# Shaping a minibinder for an amidohydrolase-related protein

The target is an amidohydrolase-related domain-containing protein.

Target sequence: MPMPKDIRVVDTMLGIPTRANRSDWYDWFKPLLRDAESRQAFEMPAQYMFKGVPKIEECDDYIAWTVEQMDRFNIDKALVGFAEQPHEIEAKERFPDRFFFDAPIDPNKGMDEVRRIKRLHRDYGISAISVFPSGTFPQVPINHKYMFPIYAAAVELDIPILINVGIPGPRIPMENQKVEHLDEICWFFPDLKIVMRHGAEPWDDLAVKLMLKWPNLYYSTSAFAPKHYPKSIIKYANSRGADKIIYAGYFPMGLSLDRIFGELENVPFNDDVWPKFLRDNARRVFKLD

Its site is a broad stretch of loops, helices and strands that mixes aromatic patches with charged groups. The binder has 63 residues, with two helices joined by an acidic loop.

Starting binder: MDPRDLTDAERTAFIDFMDLLDGYMIARRRADDDDDADDMPTLEEFVAQHFGAYEDVFASRFR

This is the structural model for those sequences.
């Protein structure tokens, strides 16, 4: 089934570059990393910090550059993280029709975080919140009591929460974000929209079964090259899950858009799945219409 | 570093960068497993391209 070229794509995980000038920031990540090899992966000799040309050309205006990249691939809107950084506010002001925003949350902050979510929604119109359970400090499981005020706020505002699920990338414990924890949350918060991020591996089969069970549970393809999309997810999208699977590219943190869109051509989605996957599911879940 | 000593801005930066790092390392692991990582930034490039927004937040903690 060939991918249609005329879909105005919604990308549900994209980044705007910001250039760093320091090499010693790695030390504040180390408290979560307990093995020497992981800590060494964040160490660079000073002579090598700038040895290669960055994959992204230097420019004076990365916001406009990002919109130009989106235009090359007919990406109409992109979901970007929002923490009131100057470049995020500028992107919203300069390109209000090209970006929508999720606020990463810290569940350890209790009601201060609930108040922050409500303020960001009121003042900036954020479309979602997000969490990386294994990456919070201290770590907070998906089904921990500290998450419940956050879930309640998302339901009240009628915005989804995007949750990193499955084995985390860094060498940190996975227990906090196992897919099975979502079953209790979907039960306790039936009106909560949840978007699973980063593939739910190795529990992608369970993720499919939970999406069959729970009407407000969704899956995005963030951090995948399209040739690596799980077969269980493709099969589900082509059957009962056409309304549940959402495109996310993860450019430029991970893959180039050239690779993503070149490989999308070979994904065996049915014809009726493509506009849902690339556009319609995201527009409905994030209320972009 | 003790996470209880982080300012609100520092905690936000930590959470945001950990989230970016998560997806990067997942994608890198998948690509490395297939010997297919040429299209991806190196860890150095990833940091150089995405941490800039947070450098000023941590200025007093870095030399």
């Amino acid at each position: 089934m060939p991918m249609p070229k005329d879909i105005r794509v919604v990308d549900t995980m994209l980044g705007i570059p910001t250039r760093a000038n320091r090499s010693d920031w790695y030390d504040w990540f180390k408290p979560l990393l307990r093995d020497a090899e992981s800590r060494q992966a964040f160490e660079m000799p000073a002579q090598y910090m700038f040895k290669g040309v960055p994959k992204i050309e230097e420019c004076d205006d990365y916001i406009a550059w990002t919109v130009e990249q989106m235009d090359r691939f007919n990406i109409d809107k992109a979901l970007v993280g929002f923490a009131e950084q100057p470049h995020e506010i500028e992107a919203k002001e300069r390109f209000p029709d090209r970006f929508f925003f999720d606020a990463p949350i810290d569940p350890n902050k209790g009601m201060d975080e609930v108040r922050r979510i409500k303020r960001l929604h009121r003042d900036y119109g954020i479309s979602a919140i997000s969490v990386f359970p294994s990456g919070t400090f201290p770590q907070v499981p998906i089904n921990h009591k500290y998450m419940f005020p956050i879930y309640a706020a998302a339901v009240e505002l009628d915005i989804p929460i995007l949750i990193n699920v499955g084995i985390p990338g860094p060498r940190i414990p996975m227990e906090n974000q196992k897919v099975e924890h979502l079953d209790e949350i979907c039960w306790f918060f039936p009106d909560l929209k949840i978007v699973m991020r980063h593939g739910a591996e190795p529990w992608d089969d369970l993720a499919v079964k939970l999406m069959l069970k729970w009407p407000n549970l969704y899956y995005s393809t963030s951090a995948f090259a399209p040739k690596h999309y799980p077969k269980s997810i493709i099969k589900y999208a082509n059957s009962r899950g056409a309304d549940k699977i959402i495109y996310a590219g993860y450019f430029p943190m991970g893959l180039s858009l050239d690779r993503i869109f070149g490989e999308l051509e070979n994904v065996p989605f049915n014809d009726d799945v493509w506009p849902k996957f690339l556009r319609d599911n995201a527009r409905r879940v994030f209320k972009l219409d | 570093m003790d996470p209880r000593d982080l300012t609100d801005a520092e905690r936000t930066a930590f959470i945001d960068f950990m989230d970016l790092l998560d997806g990067y390392m997942i994608a890198r692991r998948r690509a490395d497993d297939d010997d297919d990582a040429d299209d991806m930034p190196t860890l150095e490039e990833f940091v150089a391209q995405h941490f800039g927004a947070y450098e000023d937040v941590f200025a007093s903690r870095f030399r």

All structures and binding effects described here are inferred by computation, not observed in experiments. Each step makes several swaps in the running best, so their individual effects are uncertain. Residues belong to the binder unless marked as the target's.

## The first helix and its partners

What happens on changing aspartate 22 to isoleucine and valine 47 to isoleucine?

The design is a much poorer predicted binder, with no reliable bound structure. Asp22, midway along the first helix, normally hydrogen-bonds to target Asn164 and the target's Gly169 backbone, which an isoleucine side chain cannot do. That may explain the loss, though second-helix Val47 also grows beside target Trp25 and Tyr26.

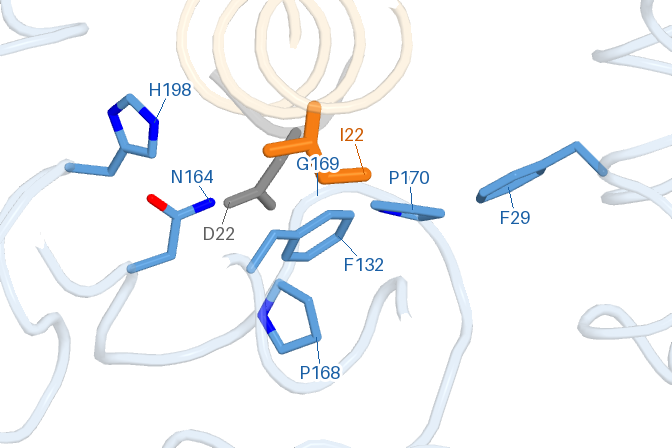
Aspartate 22 (gray) to isoleucine (orange), with target residues including Phe132, Asn164 and Gly169 in blue. Each close-up shows one of several predicted models, with close polar atoms joined by dashes; the text counts only contacts that most of the models share.

What about aspartate 16 to isoleucine, aspartate 19 to asparagine and arginine 30 to histidine?

The modelled interaction gets stronger, and this becomes the running best. Ile16 removes a negative charge near target Glu88 and rests against target Ala83 and Pro104, a plausible benefit. Asn19 gives up a salt bridge to target Arg197, while His30 meets target Glu201 with a hydrogen bond instead of a salt bridge.

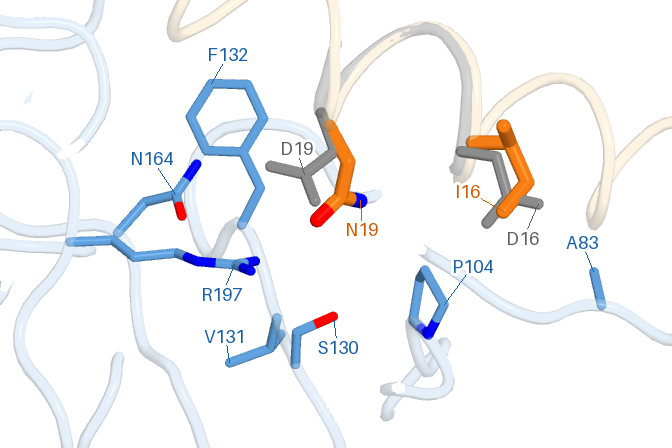
Aspartate 19 to asparagine and aspartate 16 to isoleucine, near target Ala83, Pro104 and Arg197.

How do isoleucine 16 to valine and glutamate 45 to glutamine fare?

The result is a better predicted binder, and both swaps carry forward. Val16 only grazes target Ala83 but stays uncharged. On the second helix, Gln45 gains a hydrogen bond to the backbone of target Val53, presumably because its amide supplies a donor that glutamate lacks.

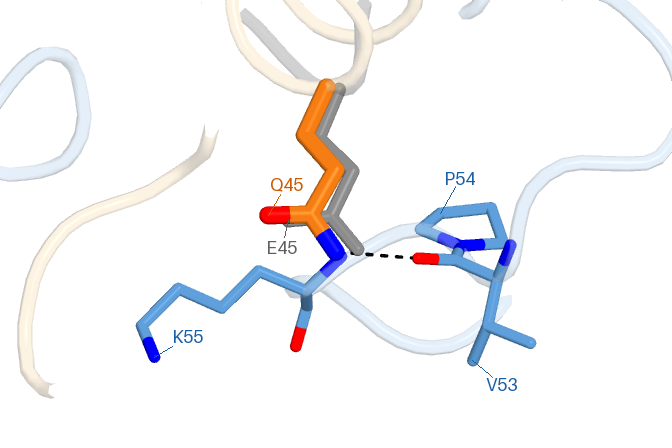
Glutamate 45 to glutamine, beside target Val53, Pro54 and Lys55.

What follows from valine 16 to isoleucine, leucine 20 to glutamate and alanine 27 to leucine?

The modelled interaction gets much weaker. Ile16 and Leu27 touch more of the target, but the binder shifts and Ile15 leaves target Thr136. The extra bulk may displace the helix, and Glu20 puts a charge against nonpolar target Met253.

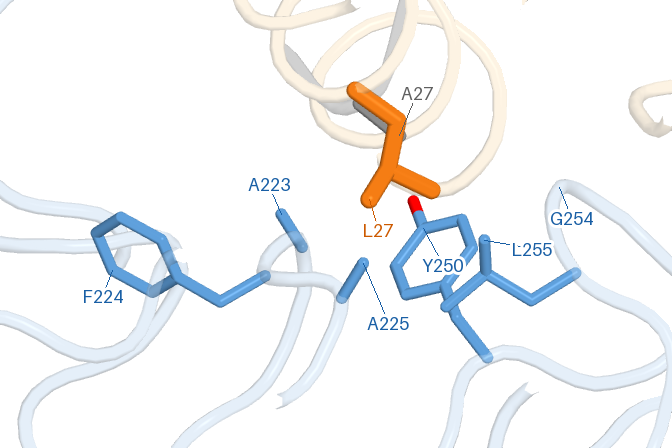
Alanine 27 to leucine, among target Phe224, Tyr250 and Leu255.

And arginine 4 to aspartate, asparagine 19 to serine and histidine 30 to tyrosine?

Predicted binding is essentially unchanged, so the running best stays. Position 4 has no lasting contact either way, and Ser19 merely brushes its neighbours. Like histidine, Tyr30 hydrogen-bonds to target Glu201 and lies against target Phe224 and His228, suggesting that either polar ring fits.

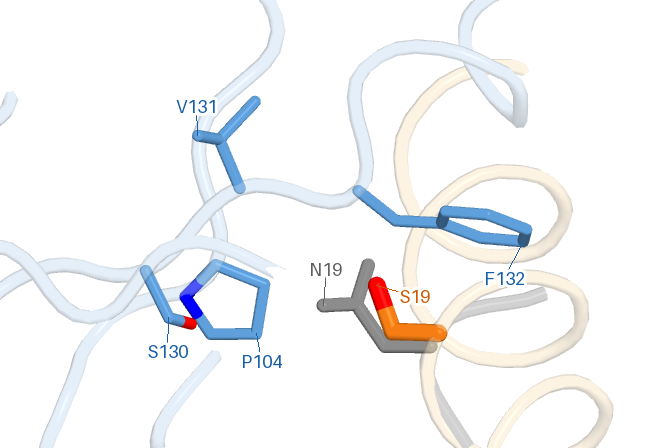
Asparagine 19 to serine, near target Pro104, Ser130 and Phe132.

What if arginine 4 to aspartate and asparagine 19 to serine come with tyrosine 54 to histidine?

This is a poorer predicted binder. His54 still touches target Gln85, but nearby His50 and Gly52 lose hydrogen bonds to target Thr18. Comparison with the previous step suggests that Tyr54 helps seat the second helix, or that Tyr30 offsets a cost of the shared swaps.

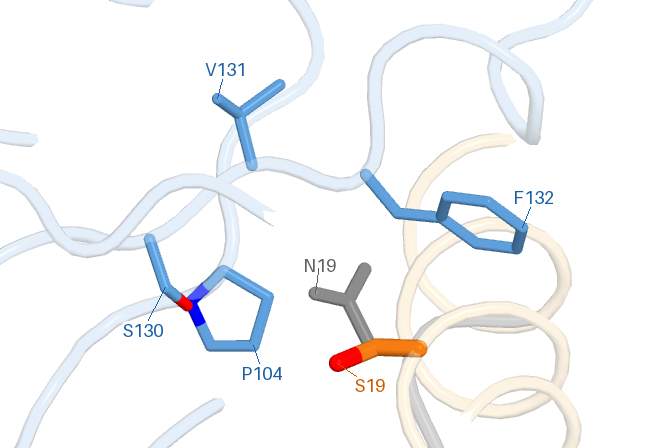
Asparagine 19 to serine, with target Ser130, Val131 and Phe132.

## Contacts along both helices

What comes of isoleucine 15 to leucine, methionine 25 to glycine, alanine 53 to arginine and phenylalanine 62 to leucine?

The modelled interaction gets far weaker, and the binder cannot be placed with confidence. Glycine removes the side chain covering target Gly169 and Pro170 and may loosen the helix. Arginine may crowd Ala53's spot beside target Thr18 and Gln85.

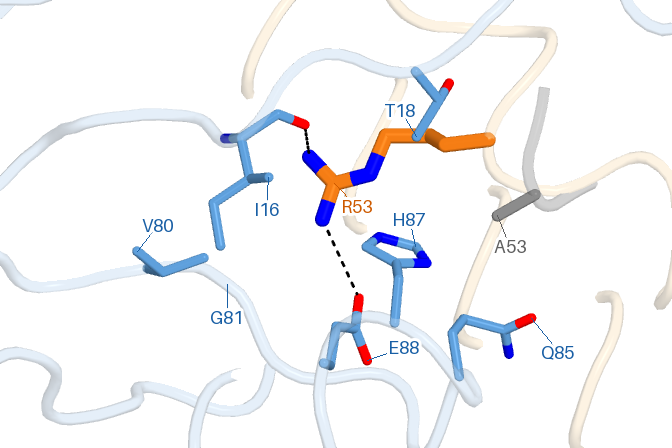
Alanine 53 to arginine, near target Thr18, Gln85 and Glu88.

How does the binder take isoleucine 15 to leucine, asparagine 19 to isoleucine and aspartate 34 to tryptophan?

It is a poorer predicted binder. Leu15 loses touch with target Thr136, while Ile19 adds packing around target Pro104. Trp34 sacrifices a salt bridge to target Lys227 and a hydrogen bond to target His228, which nonpolar contact may not repay.

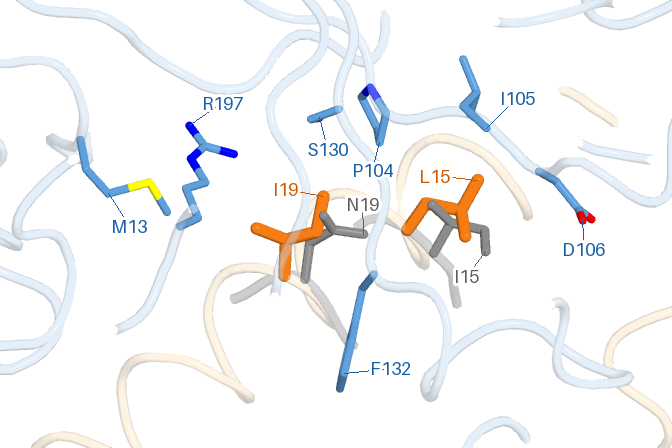
Asparagine 19 to isoleucine and isoleucine 15 to leucine, near target Pro104, Asp106 and Arg197.

What about glutamine 45 to glutamate, glutamate 55 to proline and phenylalanine 62 to arginine?

The modelled interaction gets much weaker. Position 45 loses its hydrogen bond to target Val53, position 55 its bonds to target Asn21 and Arg22, and position 62 its contact with target Trp28. Proline, lacking a backbone amide hydrogen, may also distort the second helix.

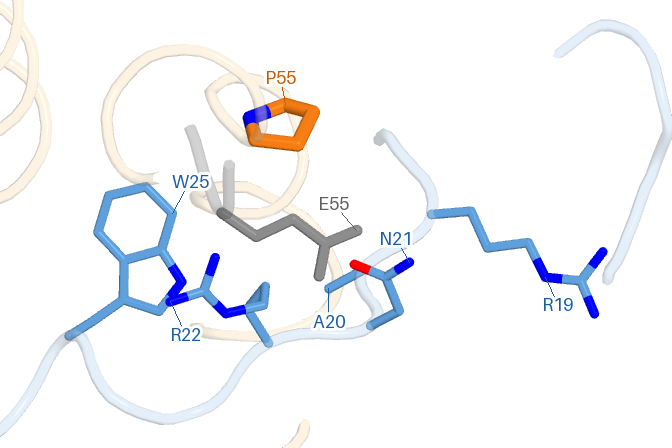
Glutamate 55 to proline, beside target Ala20, Asn21 and Arg22.

Where do phenylalanine 14 to tyrosine, asparagine 19 to aspartate, histidine 30 to tyrosine and alanine 48 to leucine lead?

The design is a better predicted binder and becomes the running best. Tyr14 stays against target Phe137 and, now bearing a hydroxyl, hydrogen-bonds to the target's Gly135 backbone. Asp19 restores the salt bridge to target Arg197, Leu48 reaches target Ser23 and Phe50, and Tyr30 keeps histidine's partners. Polar and nonpolar gains may both contribute.

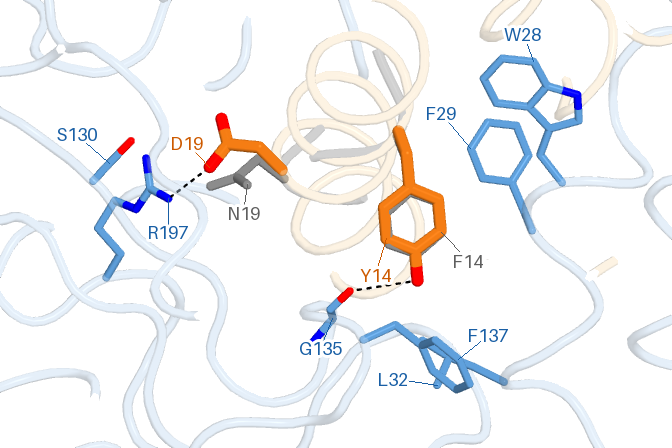
Asparagine 19 to aspartate and phenylalanine 14 to tyrosine, with target Gly135, Phe137 and Arg197.

## The charged rim and aromatic patches

What happens with methionine 1 to glutamate, arginine 11 to tyrosine, phenylalanine 17 to valine and leucine 43 to methionine?

The modelled interaction gets weaker. Tyr11 touches target Asp106 and Phe137 but cannot replace arginine's salt bridge to the former. Glu1 leaves target Trp28 and the smaller Val17 leaves target Phe42, so thinner aromatic packing may share the blame.

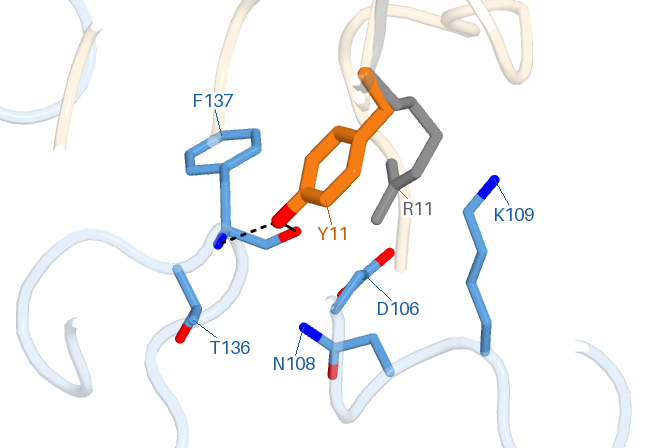
Arginine 11 to tyrosine, near target Asp106, Lys109 and Phe137.

And arginine 11 to aspartate, valine 16 to isoleucine, glutamine 45 to leucine and phenylalanine 62 to valine?

This is a far poorer predicted binder. Asp11 pairs with target Lys109 but sits near target Asp106, probably repelling it. Leu45 loses glutamine's hydrogen bond, and Val62 abandons the patch around target Trp25 and Trp28.

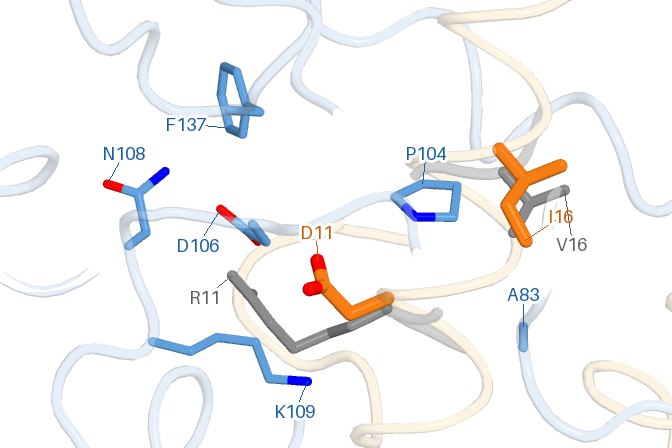
Arginine 11 to aspartate and valine 16 to isoleucine, near target Pro104, Asp106 and Lys109.

How do methionine 18 to phenylalanine and glycine 52 to alanine fare?

The modelled interaction gets much weaker. Phe18 spreads beyond target Phe132 to new neighbours, but Phe17 and Leu21 lose contacts, hinting at crowding. Ala52 loses glycine's backbone hydrogen bonds with target Thr18, perhaps because a methyl group prevents close approach.

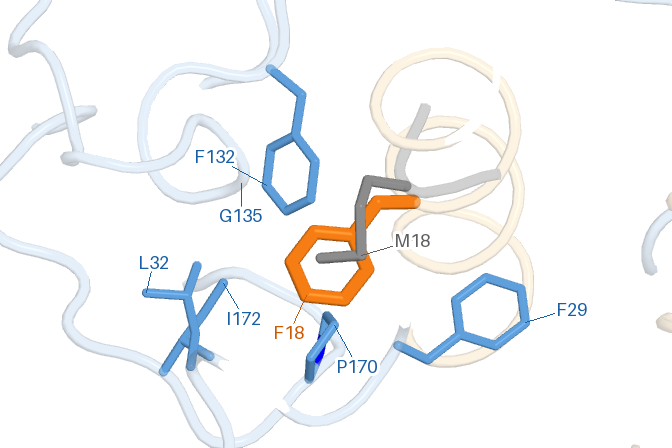
Methionine 18 to phenylalanine, among target Leu32, Phe132 and Pro170.

What follows from tyrosine 14 to phenylalanine, aspartate 39 to glycine and arginine 61 to tryptophan?

The result is a much poorer predicted binder. Phe14 packs widely but drops the hydrogen bond to target Gly135. In the connecting loop, Gly39 loses a hydrogen bond to target Ser256 and a salt bridge to target Arg259. Trp61 simply keeps touching target Trp28, so the polar losses seem the likelier cause.

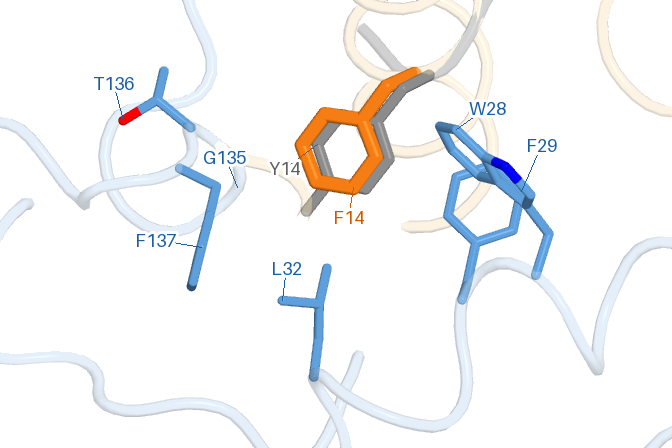
Tyrosine 14 to phenylalanine, beside target Phe29, Gly135 and Phe137.

## The middle of each helix

What comes of proline 3 to isoleucine, glycine 23 to alanine, isoleucine 26 to phenylalanine and phenylalanine 62 to arginine?

The modelled interaction gets far weaker. Positions 19, 20 and 23 lose their backbone hydrogen bonds to target Tyr250, suggesting that bulk at 23 or 26 unseats the helix. Arg62 also gives up the target's Trp25 and Trp28.

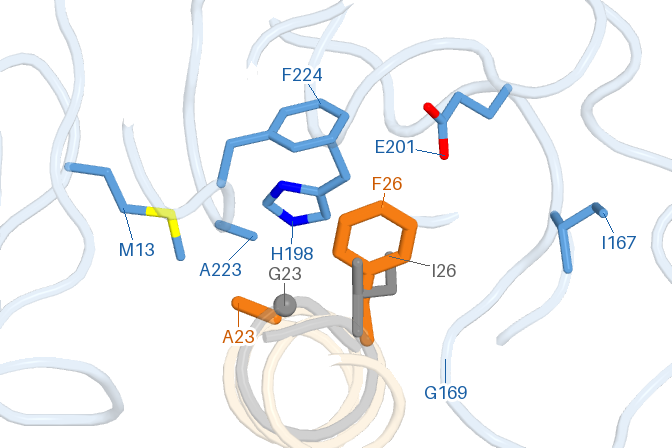
Isoleucine 26 to phenylalanine and glycine 23 to alanine, near target Met13, His198 and Phe224.

What about glutamine 45 to glutamate and leucine 48 to alanine?

This is a poorer predicted binder. Glu45 gains a salt bridge to target Lys55 but loses a hydrogen bond to the target's Pro54 backbone, and Ala48 falls short of target Ser23 and Phe50. The new charge pair apparently does not compensate.

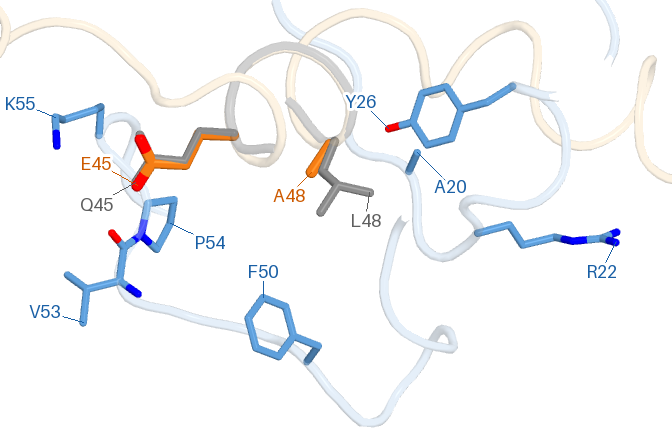
Leucine 48 to alanine and glutamine 45 to glutamate, with target Phe50, Pro54 and Lys55.

Where do aspartate 22 to methionine, glutamate 44 to arginine, glutamine 45 to glycine and alanine 59 to glycine lead?

The modelled interaction gets much weaker, leaving no dependable structure to inspect. Methionine is ill-suited to Asp22's hydrogen bonds with target Asn164 and Gly169, and the glycines may destabilize the second helix.

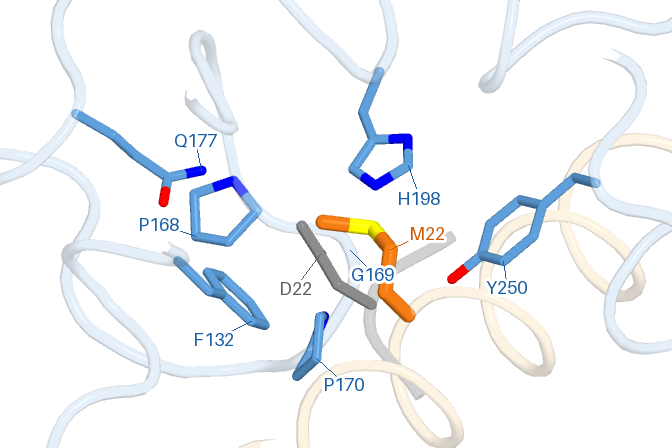
Aspartate 22 to methionine, among target Phe132, Gly169 and His198.

## The whole interface

The overall best, a far better predicted binder than the start, carries Tyr14, Val16, Tyr30, Gln45 and Leu48, with Asp19 restored.

Final binder: MDPRDLTDAERTAYIVFMDLLDGYMIARRYADDDDDADDMPTLEQFVLQHFGAYEDVFASRFR

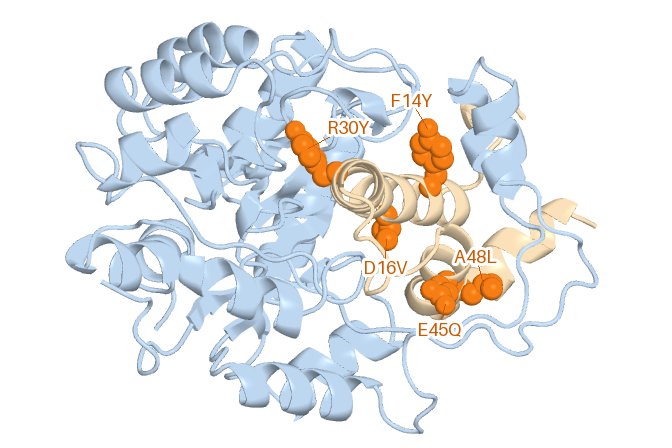
The final complex, with the target pale blue, the binder pale orange and side chains that differ from the start as orange spheres.

What does this target want from a binder?

Judging from combined swaps, the predictions favor a first helix with matched polar groups: Arg11 for target Asp106, Tyr14 for target Gly135, Asp22 for target Asn164 and Asp34 for target Lys227. Asp19 pairs with target Arg197, though asparagine is tolerated. They also favor a modest, uncharged side chain at 16 and a polar ring at 30.

Beyond that helix, they favor Asp39 near target Arg259, an amide at 45, leucine at 48 against target Phe50, and phenylalanine at 62 against target Trp28.

Changes to avoid, since they accompany weaker predicted binding, include nonpolar replacements for Asp22, new glycines or prolines within the helices, and extra bulk at Met18, Gly23, Ala27 or Gly52. Added packing appears a poor trade when it costs backbone hydrogen bonds to target Thr18 or Tyr250.